Nanobody variants against an S100-A1-like protein

The target was protein S100-A1-like from Pantherophis guttatus: MPRQLERAMEIIINVFHQYSSKGGDKDKLSKKELKELLQKELGLETQKYPEGVDKIMRDLDQNGDGQVSFQEFVNLAVTVLITRNPSFSEET

The starting nanobody, numbered sequentially along its chain rather than by an antibody scheme, was: QVQLVETGGGLVQPGGSLRLSCAASGFPFFLFGVGWARQVPGKGLEWVSYINPQGTARYQDSVKGRFTISRDNAKSTVYLQMNSLKPEDTAVYYCATLYIPLSTLEPRRSWGQGTQVTVSS

Predicted structure:
Amino acid sequence: MPRQLERAMEIIINVFHQYSSKGGDKDKLSKKELKELLQKELGLETQKYPEGVDKIMRDLDQNGDGQVSFQEFVNLAVTVLITRNPSFSEET
Amino acid sequence: QVQLVETGGGLVQPGGSLRLSCAASGFPFFLFGVGWARQVPGKGLEWVSYINPQGTARYQDSVKGRFTISRDNAKSTVYLQMNSLKPEDTAVYYCATLYIPLSTLEPRRSWGQGTQVTVSS
Repeated sequence: MPRQLERAMEIIINVFHQYSSKGGDKDKLSKKELKELLQKELGLETQKYPEGVDKIMRDLDQNGDGQVSFQEFVNLAVTVLITRNPSFSEET
Repeated sequence: QVQLVETGGGLVQPGGSLRLSCAASGFPFFLFGVGWARQVPGKGLEWVSYINPQGTARYQDSVKGRFTISRDNAKSTVYLQMNSLKPEDTAVYYCATLYIPLSTLEPRRSWGQGTQVTVSS
């Protein structure tokens, strides 16, 4: 049985690929795939805040190709983890 | 660049109400919590209230039941409704966020310029 952290990392990878594999580059997320992932997996109301998703894409898409690599997705996931967890956000 | 702008301060009598607004720009607002702090004359800076990205609010005990924090993610704005104001609520009120750039993950604390609230007869 994998260690608990190894299982968590596998889940993150699997969720990414569930959305990235739907079209074009199967190892990157399009803007559409990212929006769907954020809505379904993190409960973010992305259709209410289309400007917010545009800002996320601009921040993440370091090479300007309009897609999100796994590494960039992990950066977003870390940010969401920190900003949602009371033990981290109470230090603001 | 991250900007926070407070408005809504003023002079009000004890028992009165004010609503502060904090307009945010330059970052994906809906991912980040925003808080209010106040600089009370003769004292240090103290936190007042905080609202996380999902809308969960927290309050300092001295304002609980009198102040309500809320957010409108579509307008990138946080509000502080202050009711039953007391002279000890007199302060410069600041909004603040801990912004984490998605490309670097290096947290940056950003503050507004503040708005004066004066509660006095």

All structures and binding changes described here were predicted computationally, and none was observed in an experiment.

The first variant carried Arg58His in the binder's CDR2. Owing to this mutation, the complex was predicted to weaken relative to the starting design, which served as the reference. Arg58 had made no stable contact with the target, and the histidine variant could not be placed with confidence, so the contacts did not explain the loss. The mutation was dropped.

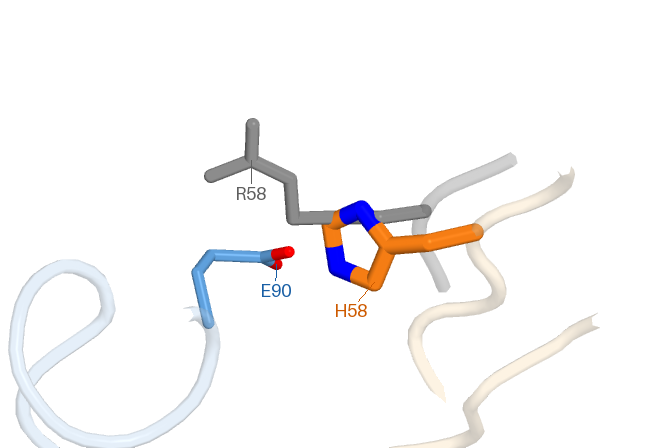
Arg58His is shown near target Glu90, with the old side chain in gray, the new one in orange and target residues in blue. These views use one predicted model apiece and draw its polar contacts as dashes; the text goes by what most predictions agree on, which may be fewer bonds.

The Arg58Phe variant's predicted engagement with the target faded. It too lacked a reliable binding pose. With both ring-shaped replacements faring worse, the arginine's charge or flexibility may have mattered even without a lasting contact. The reference kept Arg58.

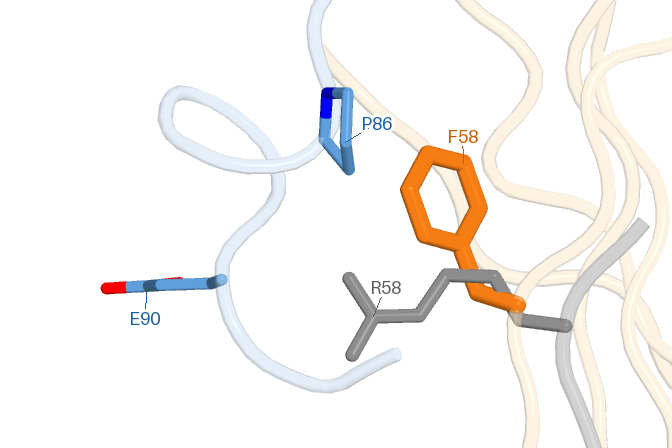
Arg58Phe is shown with target Pro86 and Glu90.

In short, the prediction for Pro28Arg in CDR1 was far worse. The binder's proline had rested against target Lys55 and Ile56 on a helix, whereas the variant had no dependable pose. A long, positive side chain was plausibly a poor match for a site made of a lysine and a hydrophobic isoleucine. The mutation was discarded.

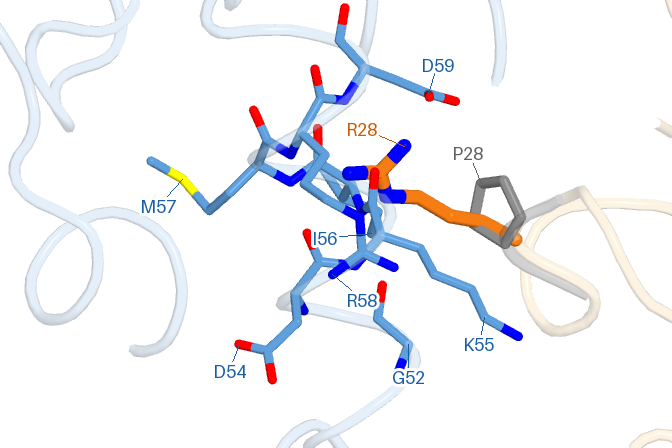
Pro28Arg is shown with the variant laid onto the earlier design's pose, beside target Gly52, Lys55, Ile56 and Asp59.

With Pro53Ala in CDR2 and Arg109Ser in CDR3, the modelled complex weakened sharply. Binder Pro53 had packed against target Thr83, and binder Arg109 had hydrogen-bonded to the backbone of target Thr92. The variant's position on the target was uncertain. The smaller side chains may have given up those interactions without replacing them, though neither mutation could be blamed individually. Neither was kept.

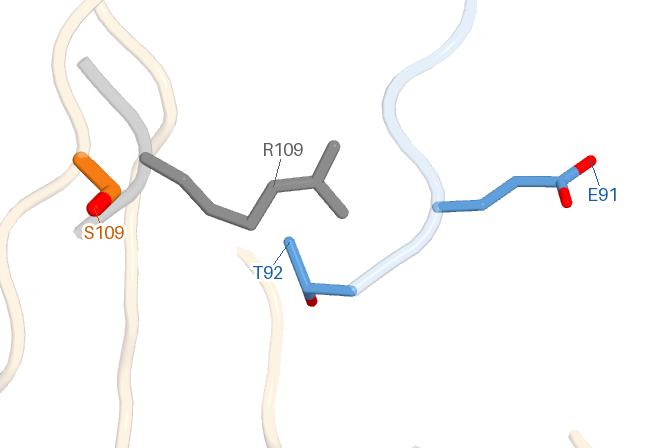
Arg109Ser is shown with target Glu91 and Thr92.

The variant combining Tyr50His in CDR2 with Tyr99Asn in CDR3 was expected to engage the target about as well as the reference. Binder Tyr50 had only grazed target Thr83, Ser89 and Thr92, while the histidine packed against target Glu91. The shorter Asn99 lost the hydrogen bond that Tyr99 had made to target Asp59 and found no other steady partner. The changes may have offset each other, or both may have mattered little. The reference stayed as it was.

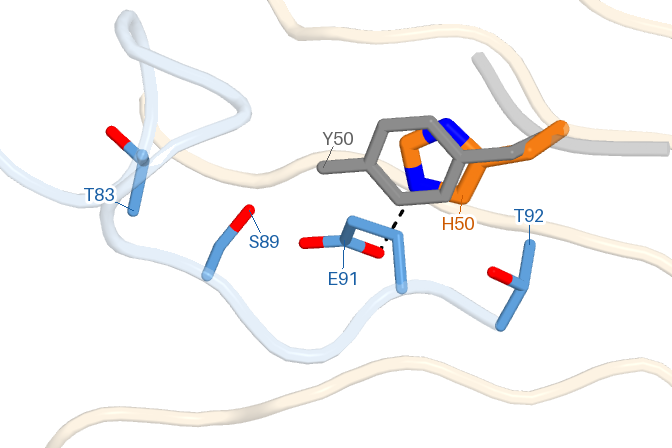
Tyr50His is shown with target Thr83, Ser89, Glu91 and Thr92.

The computed verdict on Pro53Asp together with Leu98Arg in CDR3 was neutral. Binder Asp53 traded the proline's packing on target Thr83 for a salt bridge with target Arg84, a natural partner for a carboxylate. Binder Leu98 had had no steady contact, and the arginine merely brushed target Phe88. Elsewhere, binder Ile100 gained packing on target Thr79, but CDR1 loosened: Phe30 left target Leu44, and Leu31 and Phe32 lost their backbone hydrogen bond and packing, respectively, with target Thr83. These losses may have cancelled the benefit of the salt bridge. The pair was not adopted.

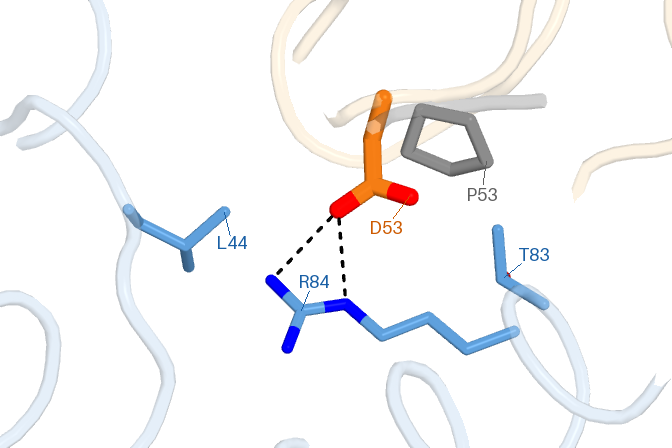
Pro53Asp is shown with target Leu44, Thr83 and Arg84.

When Pro53Asp was paired with Arg109Tyr, the predicted complex strengthened. Binder Asp53 again formed the salt bridge with target Arg84 and now also packed against it. Tyr109 gave up the arginine's hydrogen bond to the backbone of target Thr92 and only skimmed target Glu91. Binder Tyr50 gained a hydrogen bond to the backbone of target Thr83 and packing on target Pro86, and binder Phe30 reached target Thr46. Binder Ala74 and Tyr99 lost their contacts with target Tyr49 and Asp59, respectively. The charge pair was an attractive explanation, but the comparison did not separate the mutations. Both were carried forward in the new reference.

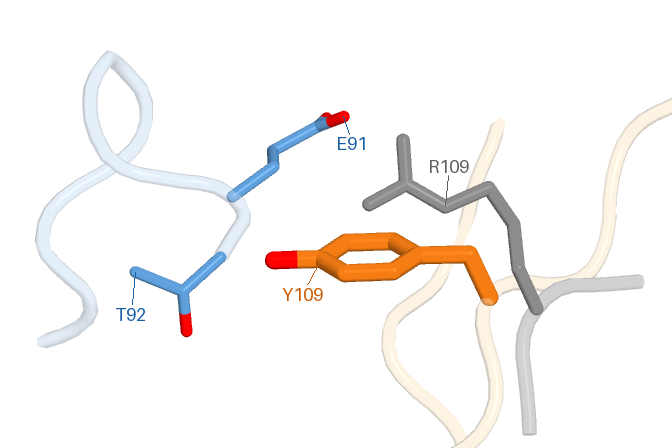
Arg109Tyr is shown with target Glu91 and Thr92.

With Leu98Arg added alone to that reference, predicted engagement declined. The binder's leucine had lain at the edge of target Ile82 and Thr83, and the arginine made only glancing contact with target Ile82, Phe88 and Thr92. Binder Ala74 regained target Tyr49, but CDR1 loosened again, with Pro28, Phe30 and Phe32 losing their packing on target Gly52, Thr46 and Thr83, respectively. A bulky charge beside hydrophobic residues, with no salt bridge to compensate, may have shifted the binder. Leu98 was retained.

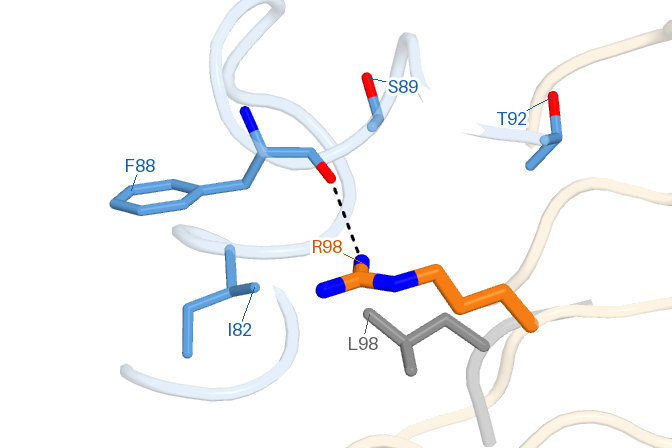
Leu98Arg is shown with target Ile82, Phe88, Ser89 and Thr92.

Summed up in a word, the prediction for Pro28Val was better. The binder's valine packed against the same target residues as the proline had, Gly52, Lys55 and Ile56. The gains appeared in the framework, where binder Asn73 hydrogen-bonded to target Glu45 and the backbone of binder Ala74 to target Tyr49. Unlike arginine, valine kept the position compact and nonpolar, and releasing proline's backbone constraint may have let the neighboring loops settle against the target. This variant became the reference.

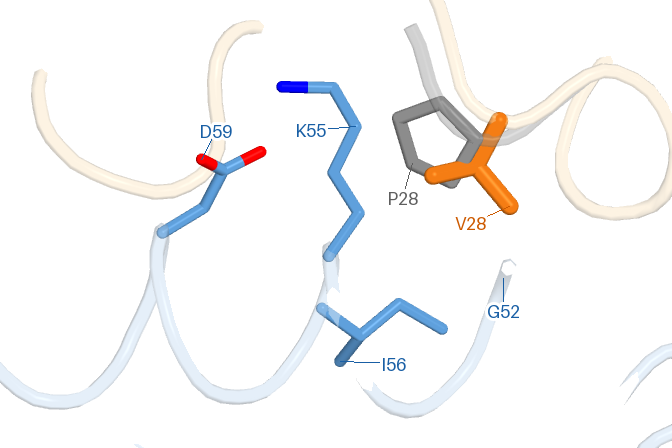
Pro28Val is shown with target Gly52, Lys55, Ile56 and Asp59.

Owing to Leu31Met and Phe32Tyr together, both in CDR1, the modelled complex grew stronger. Binder Leu31 had packed against target Leu44 and Leu76. The methionine lay against target Ile56, Leu76 and Thr79 and preserved the backbone hydrogen bond to target Thr83. Binder Tyr32 kept the phenylalanine's packing on target Thr79 and Thr83, while binder Leu102 lost contact with target Ile56. A flexible, unbranched methionine may have fitted better between the target's helices, although the tyrosine could also have contributed. Both mutations entered the reference.

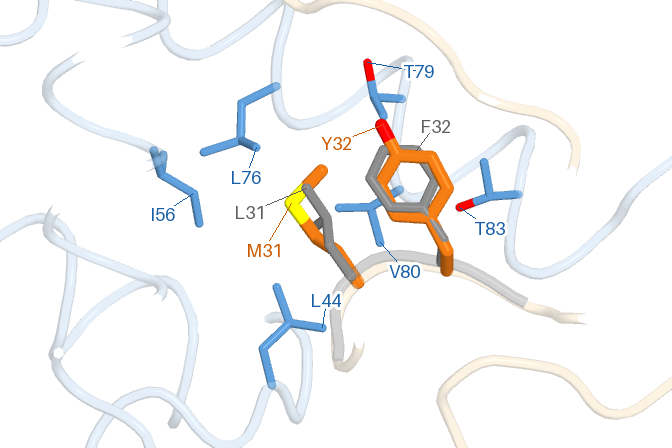
Leu31Met and Phe32Tyr are shown with target Leu44, Ile56, Leu76, Thr79, Val80 and Thr83.

On this updated background, the Leu98Arg variant's predicted engagement fell steeply. The leucine's light contact with target Ile82 and Thr83 became equally light contact with target Ile82 and Phe88, and binder Asn52 stopped packing against target Arg84. These small changes did not account for the size of the drop, though a poorly accommodated charge remained a plausible cause. The mutation was rejected.

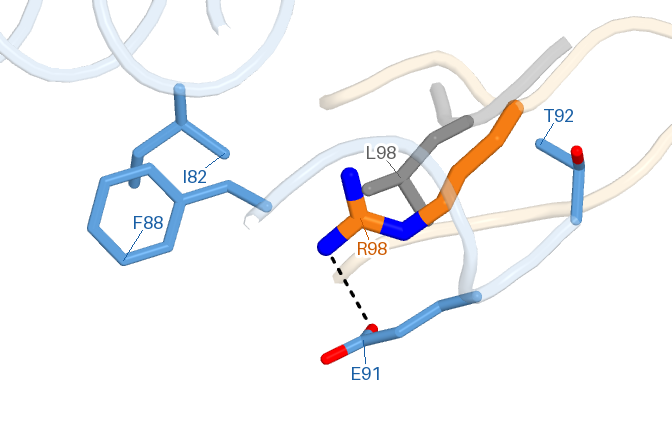
Leu98Arg is shown with target Ile82, Phe88, Glu91 and Thr92.

The computed result for Asp53Tyr was far worse. The binder's tyrosine still packed against target Arg84 but could not make the aspartate's salt bridge. Binder Tyr50 lost its hydrogen bond to the backbone of target Thr83 and its packing on target Pro86, and binder Phe30 left target Thr46. In CDR3, Leu102 gained a backbone hydrogen bond to target Asn75 and Leu105 gained packing on target Val78, evidently not enough to compensate. This single mutation suggested that packing on the arginine was no substitute for pairing with its charge. Asp53 stayed.

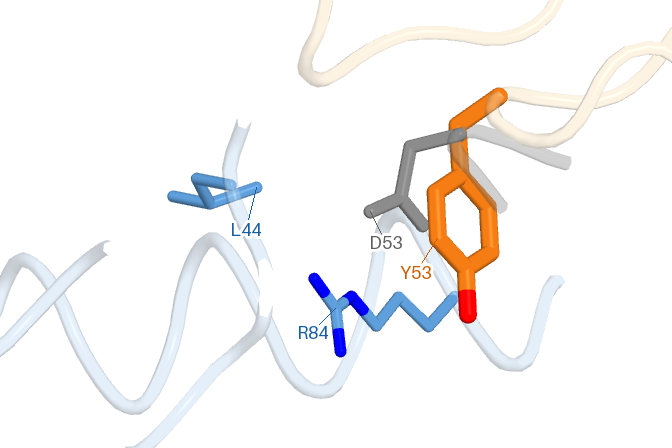
Asp53Tyr is shown with target Leu44 and Arg84.

With Tyr50Phe and Leu98Arg combined, the predicted complex became much weaker. Binder Tyr50 had hydrogen-bonded to the backbone of target Thr83 and packed against target Pro86 and Phe88. Phenylalanine, which lacks the hydroxyl, held no steady contact. Binder Arg98 again only brushed target Ile82 and Phe88, while binder Asn52 and Ile100 lost packing on target Arg84 and Thr83, respectively. The hydroxyl probably helped position the ring, but Leu98Arg alone had already caused a large drop, so its value could not be judged. Neither mutation was retained.

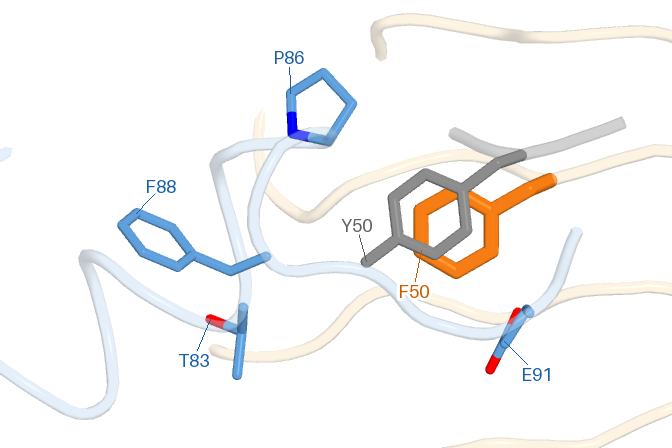
Tyr50Phe is shown with target Thr83, Pro86, Phe88 and Glu91.

The variant with Tyr32Arg and Leu98Ile was expected to engage the target less well. Binder Arg32 lost the aromatic ring's packing on target Thr79 and Thr83, whereas Ile98 turned the leucine's marginal contact into packing on target Thr83 and Pro86. Binder Arg58 gained hydrogen bonds to target Asn85 and the backbone of target Pro86. Binder Met31 reached target Leu44 but lost its backbone hydrogen bond to target Thr83, and binder Leu102 left target Asp59 and Leu60. Removal of the ring seemed the likelier cause, though neither mutation was tested alone. The reference was unchanged.

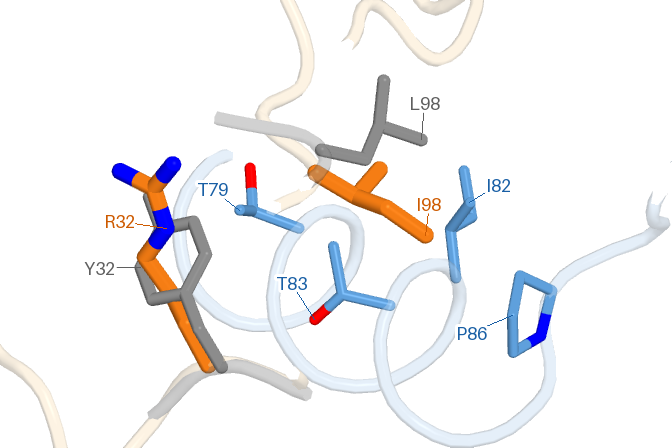
Leu98Ile and Tyr32Arg are shown with target Thr79, Ile82, Thr83 and Pro86.

In a word, the prediction for Leu102Ser in CDR3 was neutral. The binder's leucine had packed against target Asp59, Leu60, Leu76 and Thr79. Serine kept only the contact with Asp59 and added a hydrogen bond to that residue's backbone. Around target Thr83, the binder's Gly33 backbone and Tyr50 gained hydrogen bonds, while Met31 lost its backbone bond and Ile100 its packing. Polar interactions apparently made up for the lost hydrophobic contact, but with no net gain the reference kept leucine.

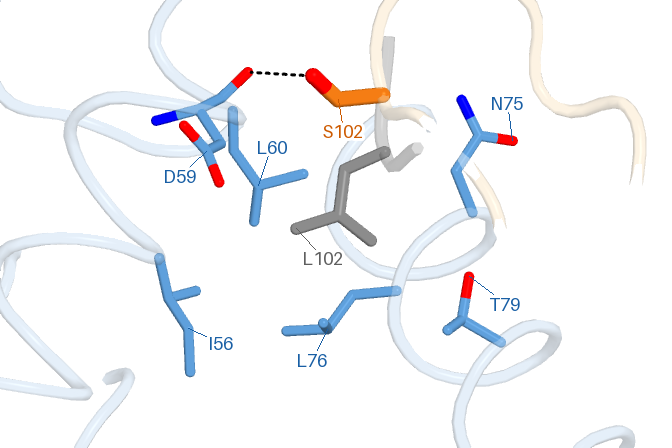
Leu102Ser is shown with target Ile56, Asp59, Leu60, Asn75, Leu76 and Thr79.

With Leu102Asn, the modelled complex stayed about as strong as before. The binder's asparagine also hydrogen-bonded to the backbone of target Asp59, but retained none of the leucine's packing, and binder Ile100 again left target Thr83. Together with the serine result, this suggested that the position could work through either hydrophobic packing or a hydrogen bond. The mutation was not carried forward.

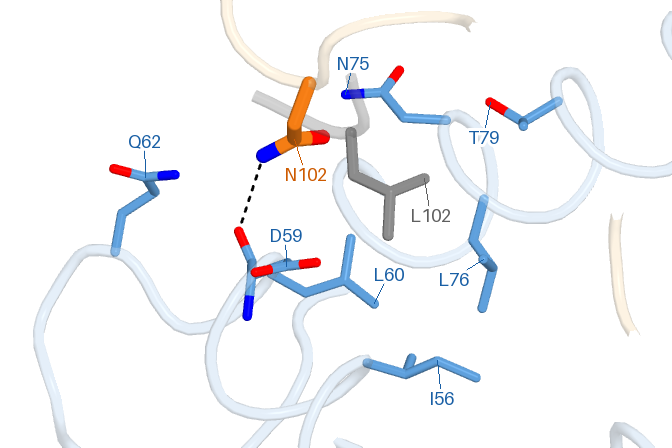
Leu102Asn is shown with target Asp59, Leu60, Gln62, Asn75, Leu76 and Thr79.

For the variant combining Met31Leu with Leu98Arg, predicted engagement faded greatly. Binder Leu31 kept the packing on target Ile56 and Leu76 but lost the methionine's contact with target Thr79 and the backbone hydrogen bond to target Thr83. Binder Arg98 just grazed target Ile82, where leucine had also brushed Thr83. In CDR2, Tyr50 left target Pro86, and Asn52 lost both its packing and its hydrogen bond with target Arg84. Because Leu98Arg alone had also caused a large drop, this did not establish that methionine was superior at position 31. Both mutations were dropped.

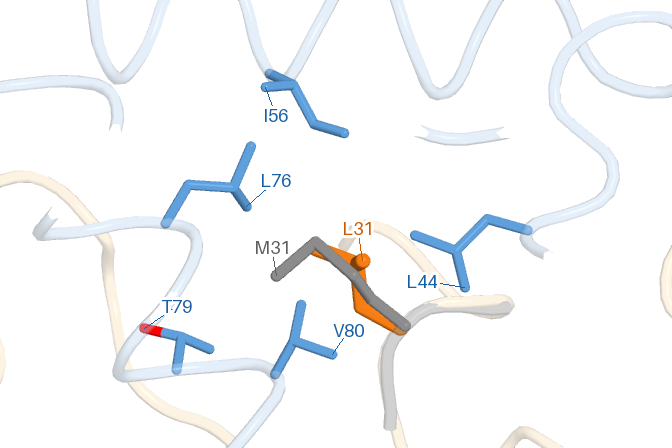
Met31Leu is shown with target Leu44, Ile56, Leu76, Thr79 and Val80.

The best design overall carried Pro28Val, Leu31Met, Phe32Tyr, Pro53Asp and Arg109Tyr. It was predicted to bind far better than the starting nanobody, with moderate confidence in the modelled interface. Its sequence was: QVQLVETGGGLVQPGGSLRLSCAASGFVFFMYGVGWARQVPGKGLEWVSYINDQGTARYQDSVKGRFTISRDNAKSTVYLQMNSLKPEDTAVYYCATLYIPLSTLEPRYSWGQGTQVTVSS

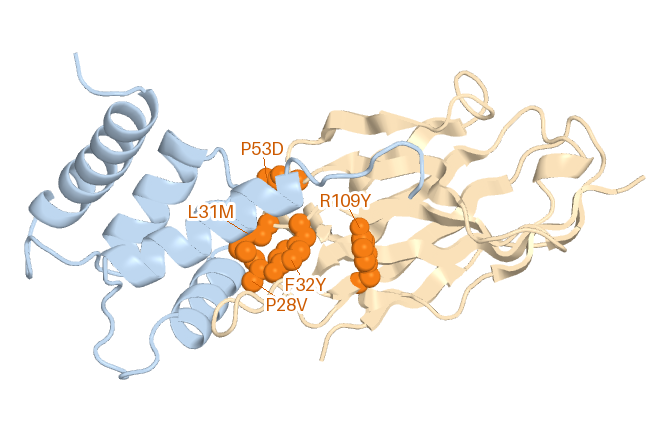
The whole final complex is shown with the target in pale blue, the binder in pale orange and the side chains that differ from the start as orange spheres.

The predictions favored a binder that laid a largely hydrophobic CDR1 across the target's helices and paired an acidic CDR2 residue with target Arg84. In CDR1, that meant a compact nonpolar residue such as valine at 28 against target Gly52, Lys55 and Ile56, with Phe30, never itself mutated, spanning target Leu44, Thr46, Tyr49 and Ile56. It also meant a hydrophobic residue at 31 against target Ile56, Leu76 and Thr79, and an aromatic ring at 32 against target Thr79 and Thr83. Methionine and tyrosine improved those positions as a pair.

In CDR2, the predictions favored Asp53 for the salt bridge, with Asn52 and Gln54 also contacting target Arg84 and Tyr50 holding the stretch from target Thr83 to Phe88. Binder Ile100 covered target Thr79, Ile82 and Thr83, and the framework residues Asn73 and Ala74 secured the target loop at Glu45 and Tyr49. Binder position 102 accepted leucine, serine or asparagine about equally, and the contribution of Tyr109 was unresolved. The changes to avoid, on these predictions, were arginine at binder positions 28 and 98 and probably 32, tyrosine in place of Asp53, and histidine or phenylalanine in place of Arg58.